User: The target is a DUF7793 domain-containing protein from Saprospira, possibly a single domain of it.

Target sequence: MEKELMITPIAKLWQLGPKLLRVEYLPVVTEIEKIDAHFALLTEHFGKELYMLVDIRQVRSANAKARRHIAKNNDVTAAAAIIVNNGPSAIIGNFFLRFDGPPFPAKLFTQEEKALNWLNKQN

Starting antibody Fv: VH: EVQLVQSGAEVKKPGSSVKVSCKASGGIFLSLAFSWVRQAPGQGLEWMGVIIALDGDADYAQKFQGRVTITADESTSTAYMELSSLRSEDTAVYYCARIDLLDEEGEKEYWGQGTLVTVSS VL: NFMLTQPHSVSESPGKTVTISCTRSSGNIGIHWVQWYQQRPGSAPTTVIYRNDKRESGVPDRFSGSIDSSSNSASLTISGLKTEDEADYYCQSVDSSTSDWVFGGGTKLTVL

Structure prediction before any mutation:
């Protein structure tokens, strides 16, 4: 994996295309101020209507308040393919999709290649 | 086999607390989310909160914030809802529901049988 | 602070189709998922529709859910009505400001 383009308060970023980002969330995502700073940086550097390849496999903590805040305040995402393992990250991801209800197309994958293929079909 | 069994009915005095249990069988406990919903006699459904067993992170309805505590105990495969400072309007059937977040399609939410809590002087 | 308004009751004959509405008083119905629950008398609720239009496992395909952005509402449609469908039905969505899960007032379906 090439070195990340940017590190926000909650994630490492790579740019795979003009509106296509790879986002690897850091292990702890609990602070609202950091989440707001992250989305402000995305808007500033890339604008909106972004297609996101989102890796949450390293996430160990993302409390209910943080998850809802991400779902409610993520106005930059056009679609997200979310990469999980078969354990903790899948649990967090499935709760997010079932109950937090992001307002954009989103789907979980265990294989990054399939995630990218699905995401490309959303554009 | 999936089972979700709640503790028995309780009669409580105003000002006291009640703790309702919800024992889950089948599946992996840490992959479960538990929600709590109550229904006063002749009334509709009212959400109280939800917890993901994995991280013990609970979210509470604003109406109950400060009076409700939801917990999950892996060692007993049991989720709990505790409501304090009871009032007569807290008389209701309390339901727990669970969903297995590792179920491939996330398909089935199972509901407990309900626990009647009566608050009377 | 919003309400989900459902008709108090609906009735229809076996074999016919019924639609139960769920109108959101403020905020956009399309922002948060809508779930539908069935509750037979004396029983716990069961989930029938989640994420607007997905049937829960074991729910017959004659149950369907939909969203209408123009009327800011969700609908549960039950075709080929059977006497076993007689129950109370609740819709549920999320308050955008508090993230509370909010139920509609419920609809009593009678199958005559």
């Amino acid at each position: 994996m090439e070195k990340e383009l940017m590190i926000t308060p909650i994630a490492k970023l790579w740019q795979l295309g003009p509106k296509l980002l790879r986002v690897e969330y850091l292990p702890v995502v609990t602070e609202i101020e950091k989440i707001d700073a992250h989305f402000a940086l995305l808007t500033e550097h890339f604008g909106k209507e972004l297609y996101m390849l989102v890796d949450i496999r390293q996430v160990r903590s993302a409390n209910a308040k943080a998850r809802r805040h991400i779902a409610k305040n993520n106005d930059v995402t056009a679609a997200a393919a979310i990469i999980v393992n078969n354990g903790p990250s899948a649990i967090i991801g499935n709760f997010f999709l079932r109950f937090d209800g992001p307002p954009f197309p989103a789907k979980l994958f265990t294989q990054e290649e399939k995630a990218l293929n699905w995401l490309n079909k959303q554009n | 086999e999936v089972q979700l069994v709640q503790s028995g009915a309780e009669v409580k005095k105003p000002g006291s607390s009640v703790k309702v249990s919800c024992k889950a069988s089948g599946g992996i406990f840490l992959s479960l989310a538990f929600s709590w919903v109550r229904q006063a006699p002749g009334q509709g459904l009212e959400w109280m909160g939800v917890i993901i067993a994995l991280d013990g992170d609970a979210d509470y309805a604003q109406k109950f914030q400060g009076r409700v505590t939801i917990t999950a105990d892996e060692s007993t495969s049991t989720a709990y809802m505790e409501l304090s400072s009871l009032r007569s309007e807290d008389t209701a059937v309390y339901y727990c529901a669970r969903i297995d977040l590792l179920d491939e399609e996330g398909e089935k939410e199972y509901w407990g049988q309900g626990t009647l809590v009566t608050v009377s002087s | 602070n919003f309400m989900l308004t459902q008709p108090h009751s609906v009735s229809e004959s076996p074999g016919k189709t019924v639609t139960i509405s769920c109108t959101r008083s403020s905020g956009n119905i399309g922002i948060h998922w809508v779930q539908w629950y069935q509750q037979r008398p004396g029983s716990a609720p069961t989930t029938v529709i989640y994420r607007n239009d997905k049937r829960e496992s074991g729910v017959p395909d004659r149950f369907s859910g939909s969203i209408d952005s123009s009327s800011n509402s969700a609908s549960l449609t039950i075709s080929g009505l059977k006497t076993e469908d007689e129950a109370d039905y609740y819709c549920q969505s999320v308050d955008s400001s508090t993230s509370d899960w909010v139920f509609g007032g419920g609809t009593k379906l009678t199958v005559l």

What is the site like?

Model: It is largely helical, with hydrophobic Ile91, Phe95 and Phe99 alongside Arg68 and Arg98. Numbering is sequential along each chain, and residues without a heavy-chain or light-chain label are the target's. Every structure and binding outcome here is computed, not measured.

User: What does aspartate in place of heavy-chain Glu105 do?

Model: The glutamate has no stable target contact. Predicted binding is unchanged, probably because aspartate makes none either.

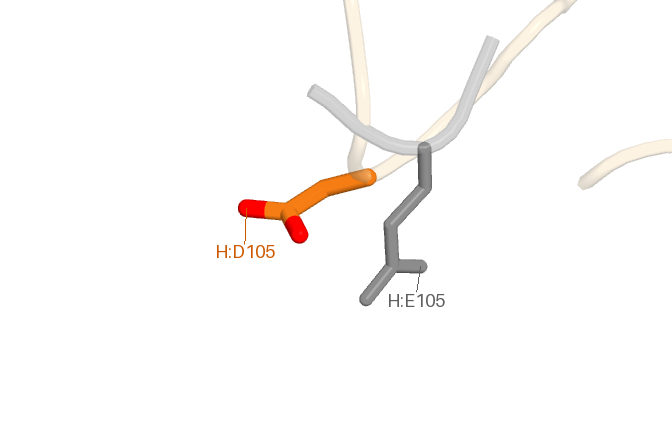
Aspartate replaces heavy-chain Glu105, with old side chain gray and new orange; target residues, blue elsewhere, are too distant to draw. These views use one predicted model apiece and draw its polar contacts as dashes; the description keeps to bonds found in a majority of the models.

User: And valine in place of heavy-chain Ile99, with aspartate in place of light-chain Ser97?

Model: The isoleucine rests against Arg98 and Phe99; the serine grazes Lys72. The prediction stays level. Valine keeps only Phe99 and aspartate still grazes Lys72, so this Arg98 contact seems dispensable.

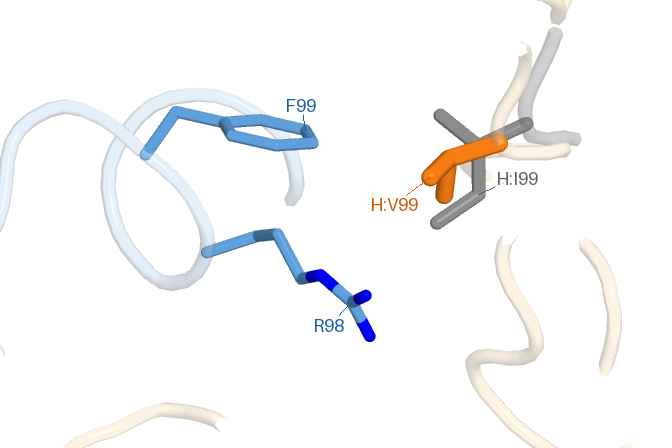
Valine replaces heavy-chain Ile99, beside target Arg98 and Phe99.

User: What about alanine in place of heavy-chain Ile99, histidine in place of light-chain Tyr50 and leucine in place of light-chain Ser99?

Model: The isoleucine meets Arg98 and Phe99, the tyrosine Arg98, and the serine Arg68. Predicted binding holds steady, so the start remains the working design. Alanine and histidine lose most contact, while leucine's backbone hydrogen-bonds to Arg68, perhaps compensating.

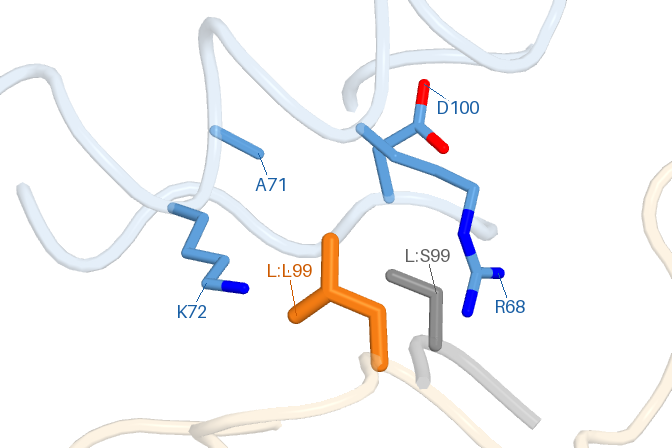
Leucine replaces light-chain Ser99, near target Arg68 and Lys72.

User: And glutamate in place of heavy-chain Asp57, with isoleucine in place of heavy-chain Glu104?

Model: The aspartate touches Asn63 and hydrogen-bonds to Ala64's backbone; heavy-chain Glu104 has no lasting contact. A predicted gain makes this mutant the working design. The pose shifts, the new glutamate meets Ala64, and isoleucine lies against Val84, Leu108 and Phe109. Covering that hydrophobic patch plausibly helps, though neither swap is isolated.

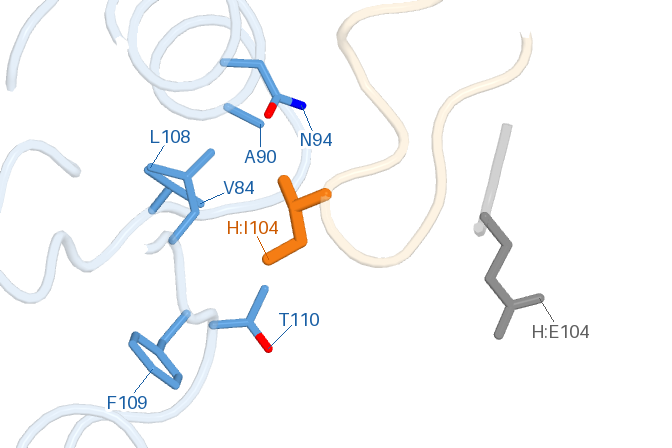
Isoleucine replaces heavy-chain Glu104 near target Val84, Leu108 and Phe109, with the old binder overlaid on the new pose.

User: How about leucine in place of heavy-chain Ile52?

Model: The isoleucine contacts Ile91 and Phe95. This swap is predicted to strengthen binding greatly and joins the working design. Leucine keeps only Phe95, while heavy-chain Asp59 settles against Arg68. Its different branching may fit better, but the contacts don't explain so large an effect.

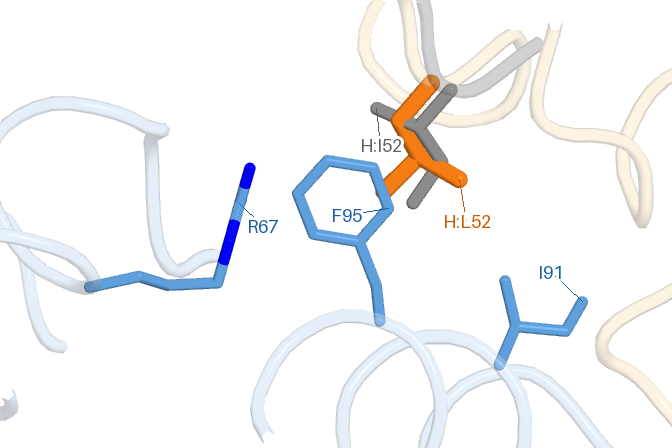
Leucine replaces heavy-chain Ile52, beside target Ile91 and Phe95.

User: What of aspartate in place of heavy-chain Leu54, glycine in place of heavy-chain Leu102 and glutamine in place of light-chain Val94?

Model: The first leucine covers Pro88, Ile91 and Ile92, the second Gly87 and Ile91; the valine brushes Arg98, Phe99 and Gly101. The result is a predicted loss. Aspartate loses contact, while glycine hydrogen-bonds to the backbone at Gly87, and glutamine at Arg98 and Phe99. Those bonds apparently cannot repay the lost hydrophobic packing.

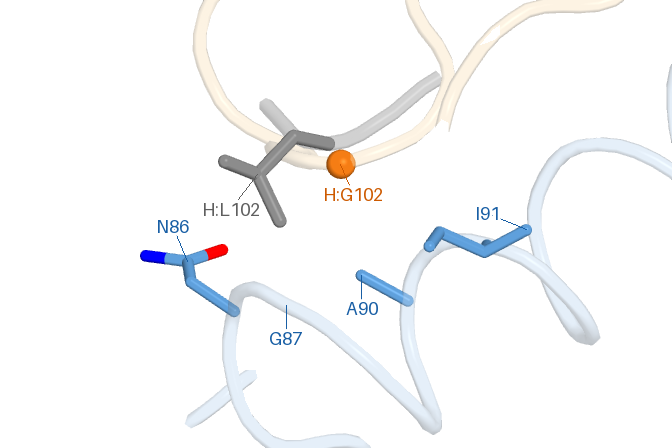
Glycine replaces heavy-chain Leu102, near target Gly87 and Ile91.

User: And arginine in place of heavy-chain Leu52, with asparagine in place of heavy-chain Asp103?

Model: The leucine touches Phe95; the aspartate's backbone hydrogen-bonds to Asn94. Binding is predicted to weaken sharply. Asparagine keeps that bond. Arginine reaches Ile91 and Phe95 but sits near Arg67, which loses its salt bridge to heavy-chain Asp55, suggesting charge repulsion.

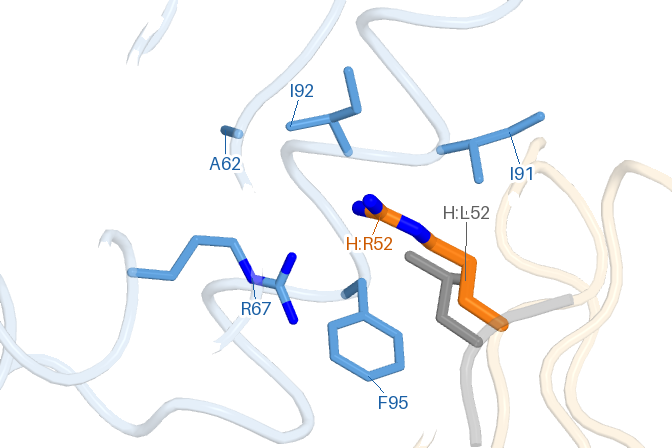
Arginine replaces heavy-chain Leu52, near target Arg67, Ile91 and Phe95.

User: What about tyrosine in place of heavy-chain Ile104, valine in place of light-chain Ile31 and tryptophan in place of light-chain Gln92?

Model: The heavy-chain isoleucine contacts Val84, Ala90 and Leu108 through Thr110, the light-chain one Pro103 through Pro105; the glutamine grazes Arg98. A large predicted loss follows. Tyrosine meets only Asn94, valine skims Pro102 and Pro103, and tryptophan finds no steady partner. Uncovering two hydrophobic patches is the likely cost.

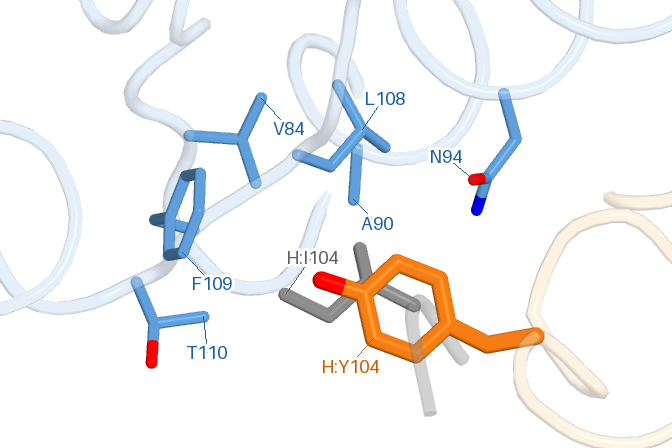
Tyrosine replaces heavy-chain Ile104, shown with target Val84, Asn94 and Leu108.

User: And methionine in place of heavy-chain Leu101, glutamate in place of light-chain Gln35 and serine in place of light-chain Arg51?

Model: The leucine lies against Ile91, Asn94 and Phe95, the glutamine touches Arg98, and the arginine hydrogen-bonds to Asn94. Together the swaps are predicted to weaken binding. Methionine adds Phe99 and glutamate salt-bridges Arg98, but serine loses Asn94, and packing elsewhere on Pro88, Phe109 and Thr110 lapses. Those losses may outweigh the additions.

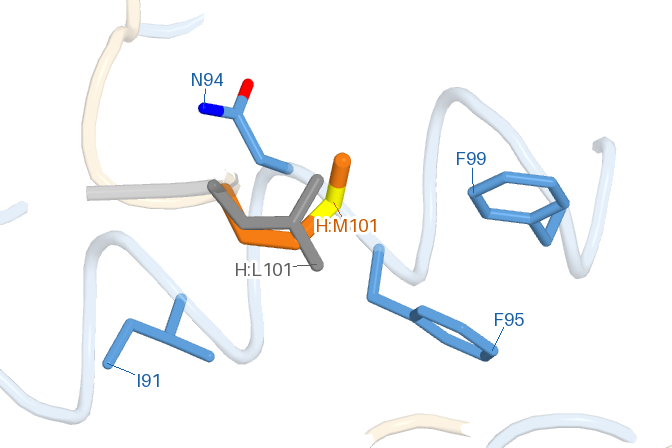
Methionine replaces heavy-chain Leu101, beside target Asn94, Phe95 and Phe99.

User: In the heavy chain, how about phenylalanine in place of Leu30, valine in place of Ile99 and isoleucine in place of Leu101?

Model: The first grazes Ile91, the second touches Phe99, and the third contacts Ile91, Asn94 and Phe95. The predicted loss is large. This mutant cannot be placed reliably on the target, so contacts offer no explanation.

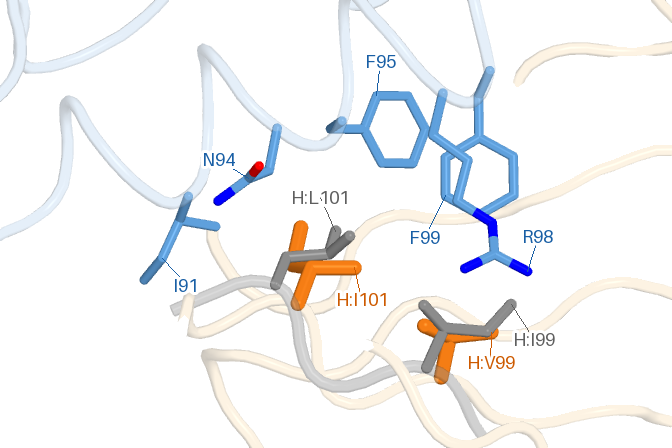
Isoleucine replaces heavy-chain Leu101 and valine heavy-chain Ile99, shown with target Ile91, Phe95 and Phe99.

User: What does asparagine in place of light-chain Ser99 do?

Model: The serine now touches Asp100 and hydrogen-bonds to its backbone. This swap gives a predicted loss. Asparagine keeps the contact without the bond, and heavy-chain Leu54 leaves Pro88. The small hydroxyl probably suits that spacing better.

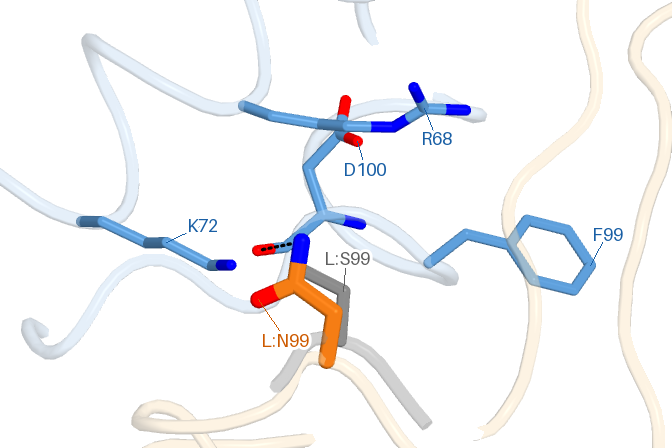
Asparagine replaces light-chain Ser99, near target Arg68 and Asp100.

User: And proline in place of heavy-chain Ala58, with aspartate in place of light-chain Asn52?

Model: Neither original consistently touches the target. Predicted binding is about the same, and the working design stays. Proline just brushes Arg68 and aspartate has no steady partner, so both positions seem peripheral.

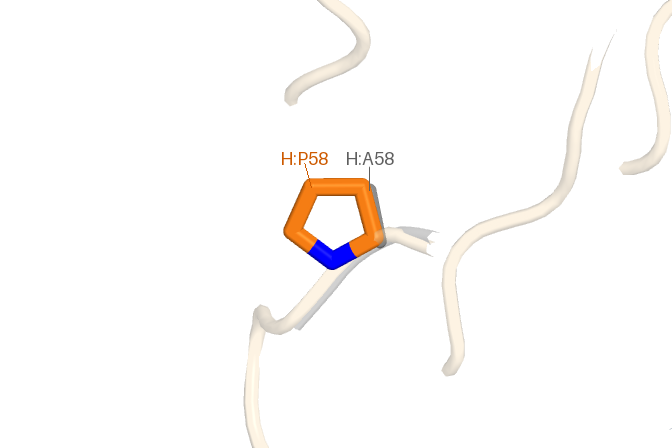
Proline replaces heavy-chain Ala58, with no target residue near enough to draw.

User: What about phenylalanine in place of light-chain Ser99, with lysine in place of light-chain Trp101?

Model: The serine bonds to Asp100's backbone; the tryptophan leans on Arg98 and Phe99. This pair is predicted to weaken binding greatly. Phenylalanine spreads over Arg68, Ala71, Lys72 and Asp100 without that bond. Lysine touches Phe99 and bonds to its backbone, but light-chain packing around Arg98 recedes, possibly because the added positive charge is unwelcome.

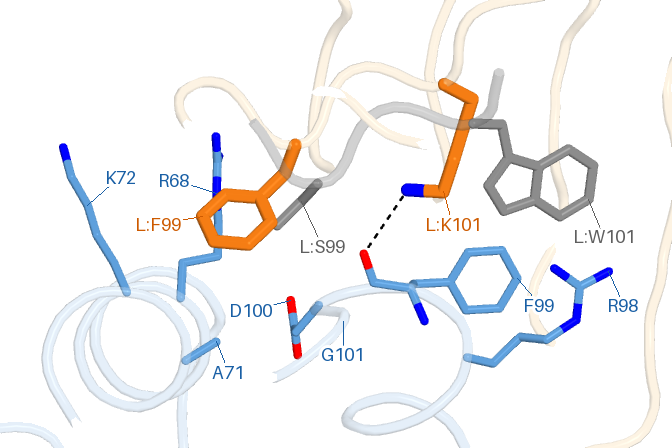
Phenylalanine and lysine replace light-chain Ser99 and Trp101, near target Arg98, Phe99 and Asp100.

User: And threonine in place of heavy-chain Ile104, with glutamine in place of heavy-chain Glu109?

Model: The isoleucine covers the patch around Leu108; the glutamate salt-bridges Arg98. The mutant shows a large predicted loss. Threonine merely skims Asn94, and glutamine Arg98. Lost packing and lost charge pairing could both contribute.

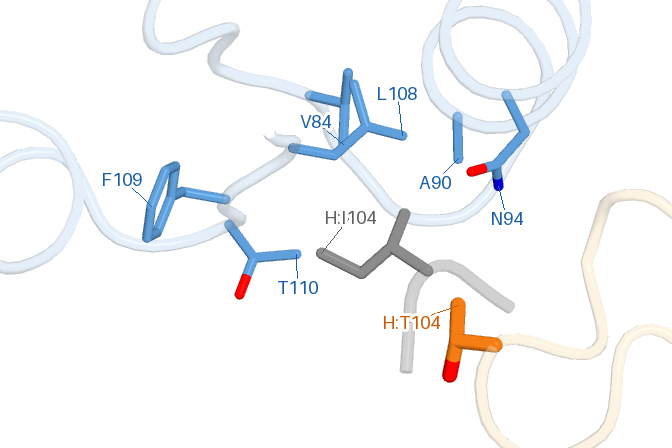
Threonine replaces heavy-chain Ile104, shown with target Asn94, Leu108 and Phe109.

User: What of glutamate in place of heavy-chain Asp59, glutamate in place of heavy-chain Lys108 and glutamine in place of light-chain Trp101?

Model: The aspartate salt-bridges Arg68 near like-charged Asp100, the lysine has no stable contact, and the tryptophan meets Arg98 and Phe99. This is a predicted gain, and the mutant becomes the working design. Heavy-chain Glu59, still near Asp100, salt-bridges Arg67 and touches Arg68 and Phe95; the other glutamate stays free. Glutamine touches Phe99 and hydrogen-bonds to its backbone. Longer reach and a bond without added positive charge may help, but the effects cannot be separated.

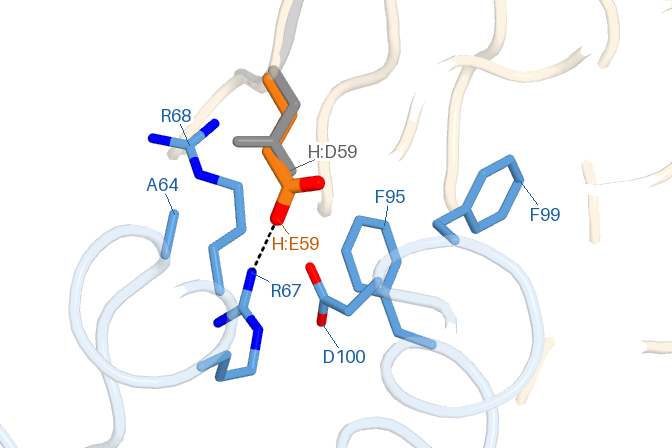
Glutamate replaces heavy-chain Asp59, near target Arg67, Arg68 and Phe95.

User: Which design ranks highest overall?

Model: That working design, a large predicted gain over the start, with a confidently modelled interface. It carries heavy-chain Leu52, Glu57, Glu59, Ile104 and Glu108, plus light-chain Gln101.

Its sequence: VH: EVQLVQSGAEVKKPGSSVKVSCKASGGIFLSLAFSWVRQAPGQGLEWMGVILALDGEAEYAQKFQGRVTITADESTSTAYMELSSLRSEDTAVYYCARIDLLDIEGEEEYWGQGTLVTVSS VL: NFMLTQPHSVSESPGKTVTISCTRSSGNIGIHWVQWYQQRPGSAPTTVIYRNDKRESGVPDRFSGSIDSSSNSASLTISGLKTEDEADYYCQSVDSSTSDQVFGGGTKLTVL

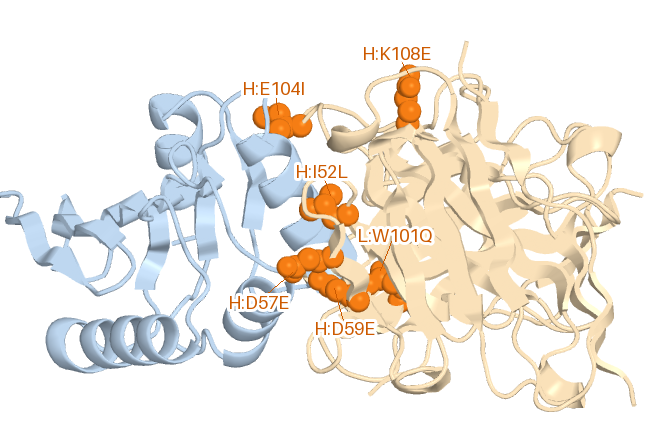
The final complex shows the target pale blue, the binder pale orange and side chains differing from the start as orange spheres.

User: What does this target want from a binder?

Model: The predictions favor aliphatic side chains on its hydrophobic patches: heavy-chain Leu52, Leu54, Leu101 and Leu102 around target Ile91 and Phe95, heavy-chain Ile104 on the strand at target Leu108, and light-chain Ile31 against target Pro103 through Pro105.

Around these, they favor acids facing the arginines, with heavy-chain Asp55 and Glu59 at target Arg67, and heavy-chain Glu107 and Glu109 at target Arg98. Neutral polar light-chain Ser99 and Gln101 supply hydrogen bonds to the target's backbone. Only the preferences for heavy-chain Leu52 and light-chain Ser99 rest on single swaps; the others are inferred from combined swaps or modelled contacts.

The predictions argue against positive charge at heavy-chain 52 or light-chain 101, polar or aromatic residues at heavy-chain 104, larger residues at light-chain 99, and trading the leucines' hydrophobic packing for extra hydrogen bonds.